# Editing a minibinder against a lipocalin-like protein

The target was a lipocalin-like domain-containing protein from a Bacteroidales bacterium.

Target sequence: MRNTICLSIITTVLLLTACSKDKKSERFRLLTTPVWVSESILVDGEEAAGDWDFLNEFTGEAKFNEDGTGSFGSFTGQWRFNEAETEITITTETMPLPIVTIIIELTSERLEISTVTLNPKNPSESAEVTMIFKTR

Starting binder sequence: SAKEAVKFEYIASQSLQFQLALFKLHKPNLSPEERAELIEEMLNHAEEGKSVLEEVDPGDSEKLIKKKEKIRKWFEEAIKLLEEARAQ

Structure prediction before any mutation:
């Protein structure tokens, strides 16, 4: 409706509120409720080191807010689930393009996500970057 | 502007399709033909994203000028790496 114009109409306001009230999935609540504290960053199963030290900018805390904003270590930006809630796409102010991550584990106590990237020093190689978080 | 925002959304979509292909490329036991096909797919997405990026007019916005430059560098590096991978 035409809806913001009808803000003074009680019925319309209630309908707008009801339409924006979605059912929050358990996975949505699991992701958005805690502050996530980084535990480790793995590259192909091994602790990130050397050429991967730039990944330390993602260490620290991560928070996925219900409004789709968030913070991810030293970055801030936005996040969203895919339809199946098996992927998180992250957009930050510092990184020019979105990053797709796959959710490997999401519980009330642990979040494990991974992504794949090209290796800038070894162009024929790709690497899986895994980030593991725990709740406080 | 709305027109420029649509261009950025299209560019982001190309980068997401690039990333999904990269997840496939990372799978074990790819045939050489599958690997080559994925590399070409990724090059096409990166080149298409860069092509549309060049049409973006950031105007006087420092934020958009910096964003355009960062995205250009991302695509150029991706293309460079994949062209090297294809040559092998």
């Amino acid at each position: 409706m035409r809806n913001t114009i009808c803000l003074s109409i009680i019925t319309t306001v209630l309908l707008l509120t009801a339409c924006s009230k979605d059912k929050k999935s358990e996975r949505f609540r699991l992701l958005t409720t805690p502050v996530w504290v980084s535990e480790s960053i793995l590259v192909d199963g091994e602790e990130a080191a050397g050429d991967w030290d730039f990944l330390n900018e993602f260490t620290g805390e991560a928070k996925f807010n219900e409004d789709g904003t968030g913070s991810f270590g030293s970055f801030t930006g936005q996040w969203r689930f895919n339809e199946a809630e098996t992927e998180i796409t992250i957009t930050t102010e510092t990184m020019p393009l979105p990053i797709v991550t796959i959710i490997i584990e999401l519980t009330s106590e642990r979040l494990e996500i991974s992504t794949v990237t090209l290796n800038p020093k070894n162009p024929s190689e790709s690497a899986e970057v895994t980030m593991i978080f725990k709740t406080r | 502007s709305a027109k420029e925002a649509v261009k950025f959304e299209y560019i982001a979509s190309q980068s997401l399709q690039f990333q999904l292909a990269l997840f496939k490329l990372h799978k074990p036991n790819l045939s050489p033909e599958e690997r080559a096909e994925l590399i070409e797919e990724m090059l096409n997405h990166a080149e298409e994203g860069k092509s549309v990026l060049e049409e973006v007019d950031p105007g006087d916005s420092e934020k958009l000028i910096k964003k355009k430059e960062k995205i250009r560098k991302w695509f150029e590096e991706a293309i460079k790496l994949l062209e090297e991978a294809r040559a092998q």

All structures and outcomes described here are computed predictions, and none was tested by experiment.

## L25F

The first mutant replaced Leu25, a residue in the binder's first helix that made no consistent contact with the target. Once L25F was introduced, the binder was predicted to bind more tightly. Phe25 packed against target Ser124 and Ser126, probably because its larger ring spanned a gap that leucine could not. This mutant became the parent sequence, the best design so far and the basis for further edits.

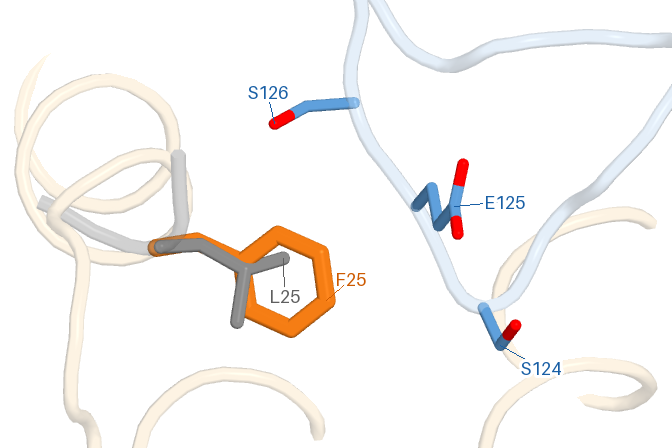
L25F beside target Ser124, Glu125 and Ser126, with the old side chain in gray, the new one in orange and target residues in blue. The close-ups each come from a single predicted structure, whose polar contacts are dashed; the text follows the consensus of the predictions, so the two can differ.

## I11V

Ile11, also in the first helix, only grazed target Leu97. Shortening it to valine probably made no real difference to predicted affinity. Val11 grazed the same leucine, suggesting that the missing methyl group had contributed little, although binder Gln19 stopped packing against target Val100. The edit was not kept.

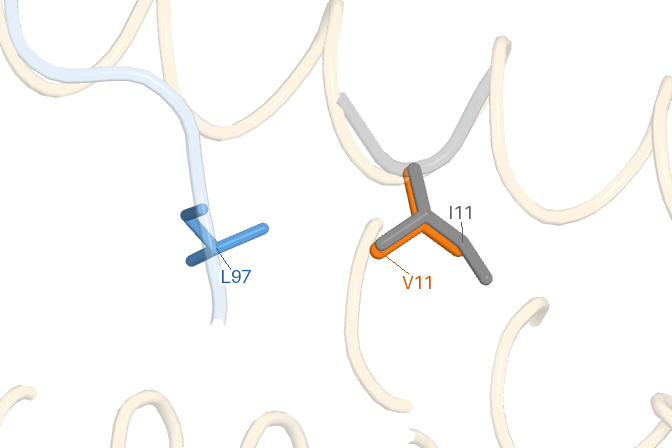
I11V near target Leu97.

## Q88E

The binder's terminal residue, Gln88, formed a hydrogen bond with target Ser124. With Q88E, the modelled complex seemed just as tightly bound. Glutamate, which can also accept hydrogen bonds, preserved the link, and its charge brought no apparent benefit. The parent sequence retained glutamine.

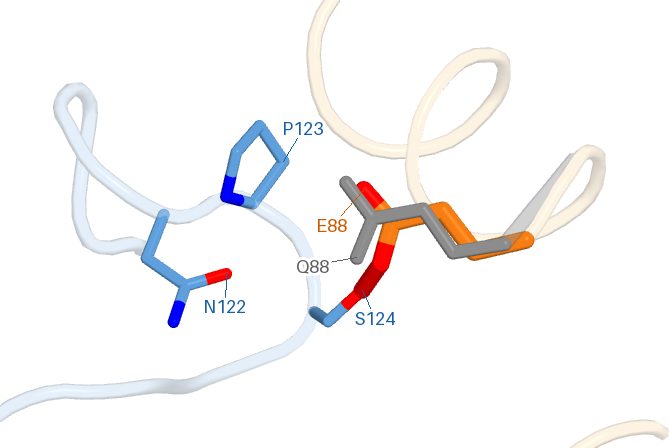
Q88E with target Asn122, Pro123 and Ser124.

## A78S

Ala78, in the binder's third helix, brushed against target Leu118. A78S yielded a binder predicted to grip the target more firmly than the parent sequence did. Serine added a hydroxyl group but made the same marginal contact, so the contacts did not explain the gain. The edit was carried forward alongside L25F.

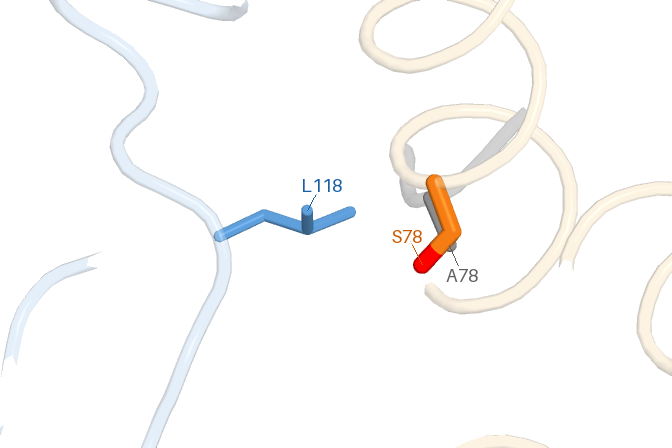
A78S near target Leu118.

## E84P

Farther along the third helix, Glu84 rested against target Pro123. The proline mutant was predicted to be a looser binder than the parent sequence. Pro84 had no lasting target contact, and binder Gln88 lost its hydrogen bond to target Ser124. Proline lacks the backbone hydrogen that helical bonding requires, so it may have disturbed the end of the helix. The edit was discarded.

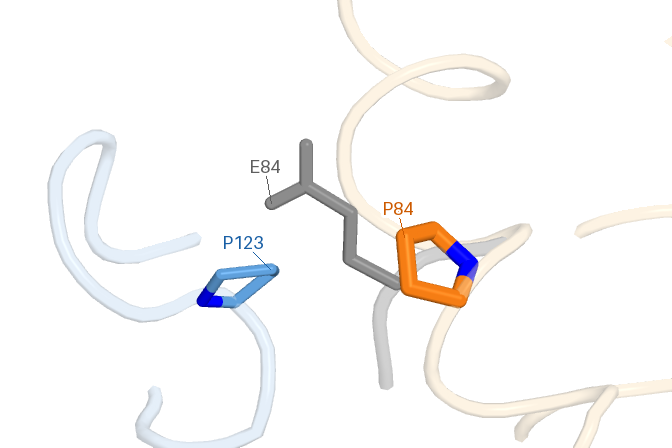
E84P near target Pro123.

## E84L

The same glutamate, lying against target Pro123, was next changed to leucine. For E84L, predicted binding held steady. Leucine suits a helix and preserved the packing on Pro123, which suggested that this position needed reach and helical character more than charge. Glu84 stayed.

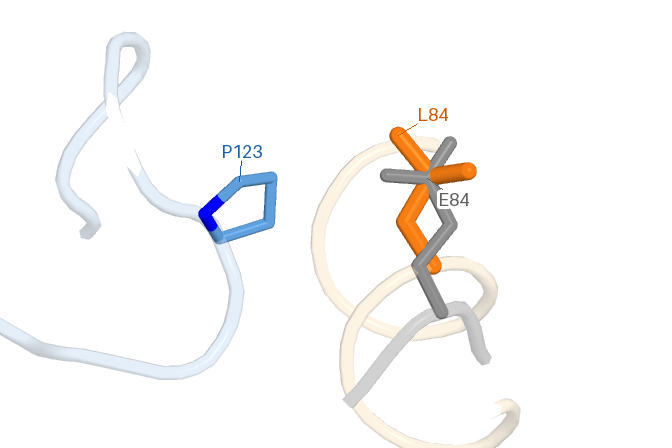
E84L near target Pro123.

## W74L

Trp74, in the third helix, lay against target Leu97 in the parent sequence. After the change to leucine, the computed binding was weaker. Leu74 touched target Pro96 instead, and binder Leu16 lost contact with target Pro98. The smaller, branched side chain probably covered this nonpolar loop less well than a broad ring. Tryptophan was retained.

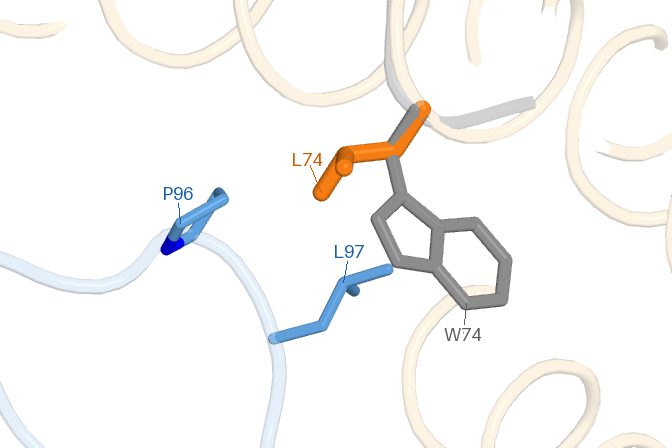
W74L with target Pro96 and Leu97.

## R35I

From the binder's second helix, Arg35 formed a hydrogen bond to the backbone of target Ser124. The likely consequence of R35I was a loss in predicted affinity. Isoleucine has no side-chain hydrogen-bond donor and made no persistent target contact, which plausibly accounted for the loss. Binder His26 also left target Ala127, while binder Ala85 gained packing on target Pro123. The edit was set aside.

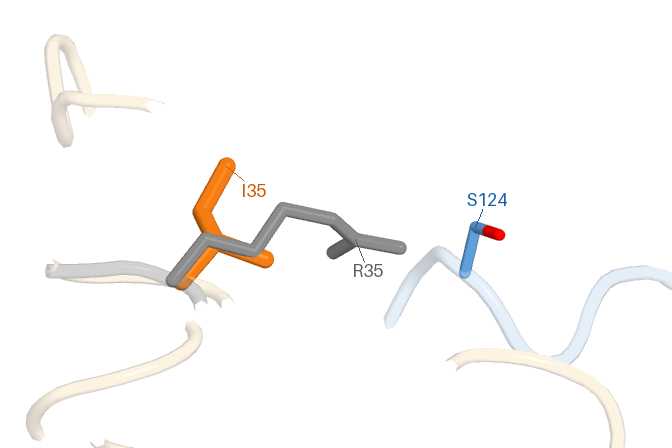
R35I near target Ser124.

## R35H

Arg35, with its bond to the backbone of target Ser124, was then replaced by histidine. With this edit, the modelled complex appeared more tightly bound. His35 kept the hydrogen bond and also packed against Ser124, so a compact polar ring seemed to serve both purposes.

Elsewhere, binder Phe25 reached target Glu125, binder Lys67 met target Pro96, and binder Ala85 met target Pro123. That last contact had also appeared with isoleucine and was unlikely to explain the gain alone. R35H joined L25F and A78S in the parent sequence.

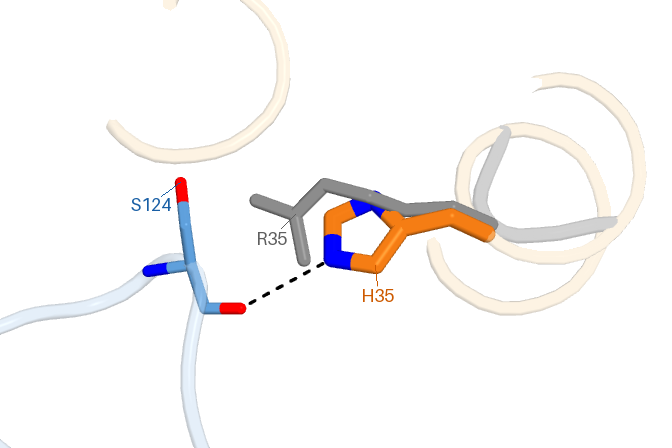
R35H beside target Ser124, with the old binder superimposed on the new pose.

## E77M

Glu77, in the third helix, had no regular contact with the target. E77M produced a binder expected to hold the target about as firmly as the parent sequence did. Methionine likewise found no partner, leaving its nonpolar side chain apparently unused, and binder Gln19 lost its packing on target Val100. The edit was not adopted.

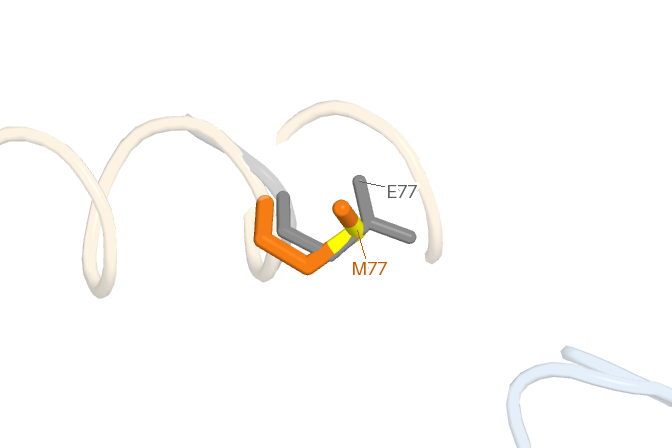
E77M, with no target residue close enough to be drawn.

## S61D

Ser61 sat in a binder loop away from the target. In predicted affinity, the aspartate mutant was probably indistinguishable from the parent sequence. Asp61 also stayed clear of the target, so its charge presumably had little to act on. Serine remained.

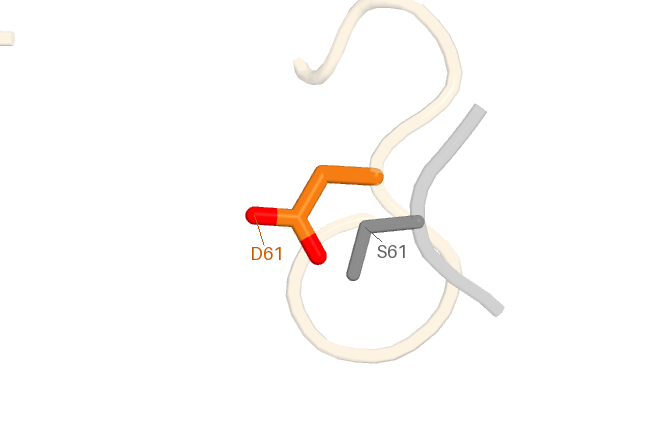
S61D, with no target residue near enough to be shown.

## H35S

His35, which both packed against target Ser124 and bonded to its backbone, was changed to serine. For H35S, predicted binding was lower. Both interactions disappeared, as did the contact between binder Phe25 and target Glu125. Serine can donate a hydrogen bond but was probably too short to do so here. Together with the isoleucine mutant, this suggested a need for both polarity and reach. Histidine was kept.

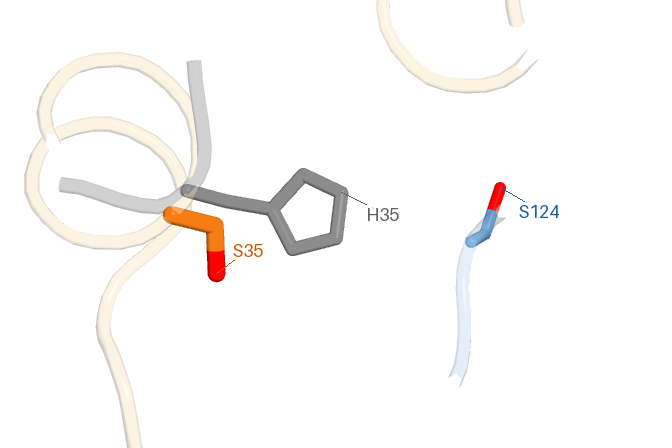
H35S near target Ser124.

## A12S

Ala12, in the first helix, packed against target Pro98. Once A12S was introduced, the modelled binding was neither tighter nor weaker. The similarly small serine kept that contact, and its hydroxyl found no target partner. The parent sequence was unchanged.

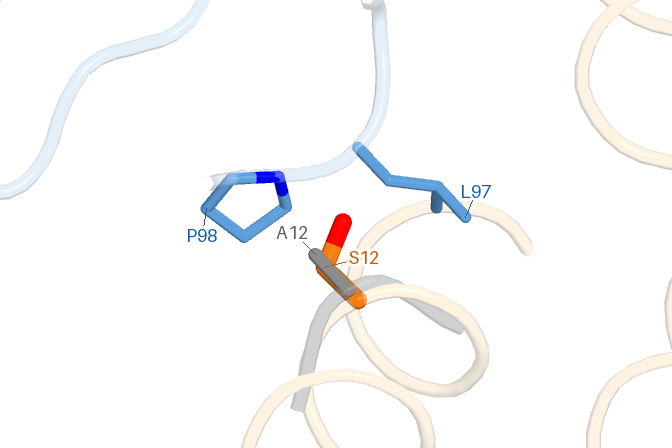
A12S with target Leu97 and Pro98.

## W74F

Trp74, resting on target Leu97, was this time replaced by phenylalanine. The prediction pointed to no real change in affinity. Phe74 maintained the packing on Leu97 that leucine had lost, implying that an aromatic face mattered more than tryptophan's full size. Trp74 stayed in place.

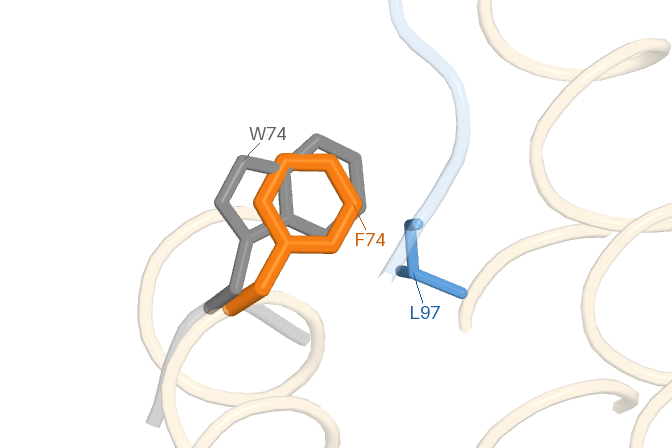
W74F beside target Leu97.

## A85V

Ala85, near the end of the third helix, touched target Pro123. With A85V, the computed complex seemed more loosely bound. Valine touched both Pro123 and Ser124, but binder His35 lost its hydrogen bond and packing with Ser124, and binder Phe25 lost target Glu125. The added bulk probably displaced more useful interactions than it supplied. The edit was dropped.

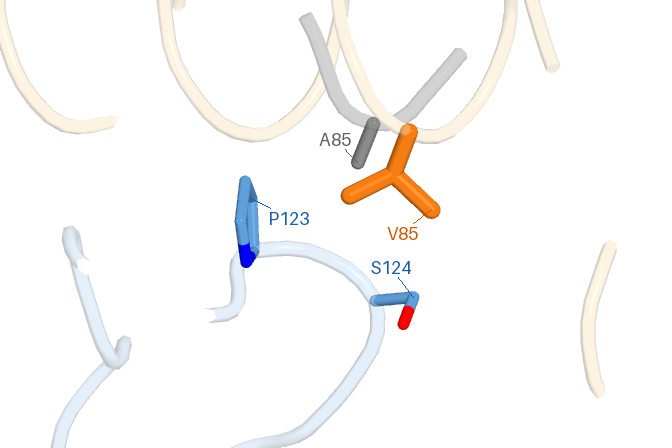
A85V with target Pro123 and Ser124.

## L22F

Leu22, in the first helix, fitted against the target strand residues Val116, Thr117 and Leu118. L22F gave a binder predicted to grip far less firmly than the parent sequence did. The binder shifted on the target, and Phe22 touched Val116, Leu118 and Ser126 but not Thr117. Binder Phe23 lost target Val100, while binder Phe25 lost target Ser124 and Glu125. The ring was probably too large for a site that leucine already filled, and Leu22 was retained.

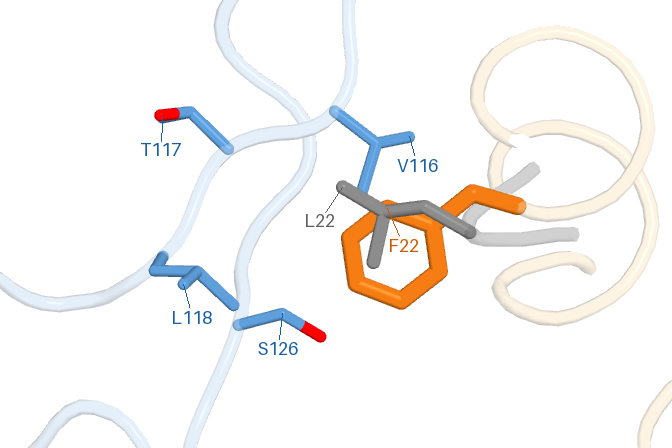
L22F with target Val116, Thr117, Leu118 and Ser126.

## F23V

The neighboring binder residue, Phe23, covered target Val100, Ile102, Thr115 and Val116. The valine mutant emerged as probably a looser binder in the predictions. Val23 reached only Ile102 and Val116, and binder Lys67 lost target Pro96. New contacts from binder Leu16 to target Thr89 and binder Leu20 to target Val100 apparently did not compensate for the missing ring. Phenylalanine stayed.

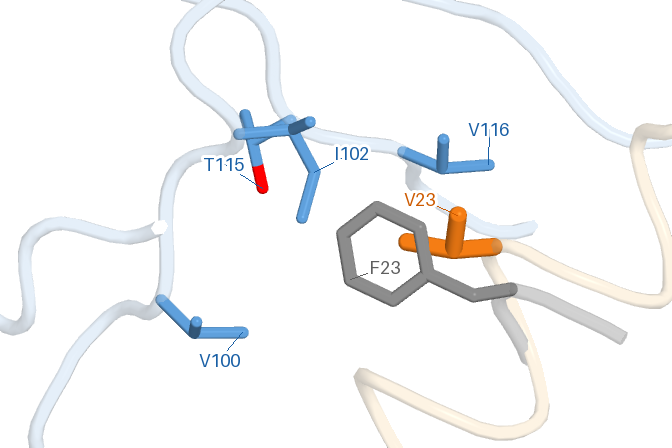
F23V with target Val100, Ile102, Thr115 and Val116.

## The design carrying L25F, R35H and A78S

The best design combined these three edits. Its interface was modelled with confidence, and it was predicted to bind far better than the starting design.

Final binder sequence: SAKEAVKFEYIASQSLQFQLALFKFHKPNLSPEEHAELIEEMLNHAEEGKSVLEEVDPGDSEKLIKKKEKIRKWFEESIKLLEEARAQ

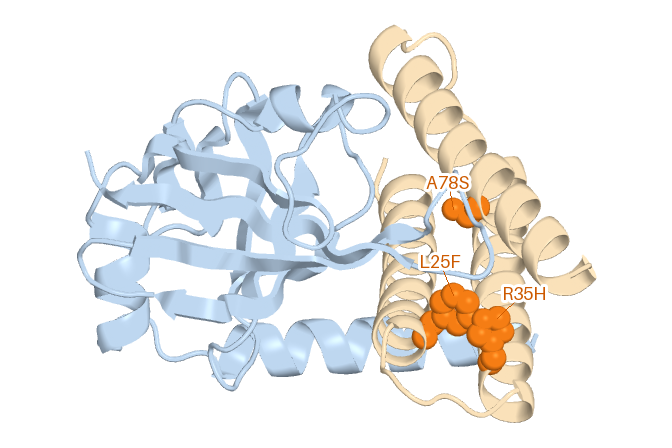
The final complex, with the target in pale blue, the binder in pale orange and side chains that differ from the start as orange spheres.

## What the predictions favored

On the target's largely nonpolar strands, the predictions favored closely matched hydrophobic side chains: binder Leu22 against Val116 through Leu118, and binder Phe23 across Val100, Ile102, Thr115 and Val116. Target Leu97 was best served by an aromatic residue at binder position 74. Binder Gln19 and His26, neither of which was varied, supplied hydrogen bonds to the backbone of target Pro98 and Val100 and to target Ser126, respectively.

Around target Pro123 through Ser126, the predictions favored phenylalanine at binder position 25, a hydrogen-bond donor with sufficient reach at 35, preferably histidine, and a small alanine at 85. Serine was preferred to alanine at binder position 78, for reasons that remained unclear.

The changes to avoid in the binder were added bulk at 22 or 85, removal of the ring at 23 or 74, a short or nonpolar residue at 35, and proline at 84. Conservative edits at the margins and changes away from the target left predicted affinity about the same.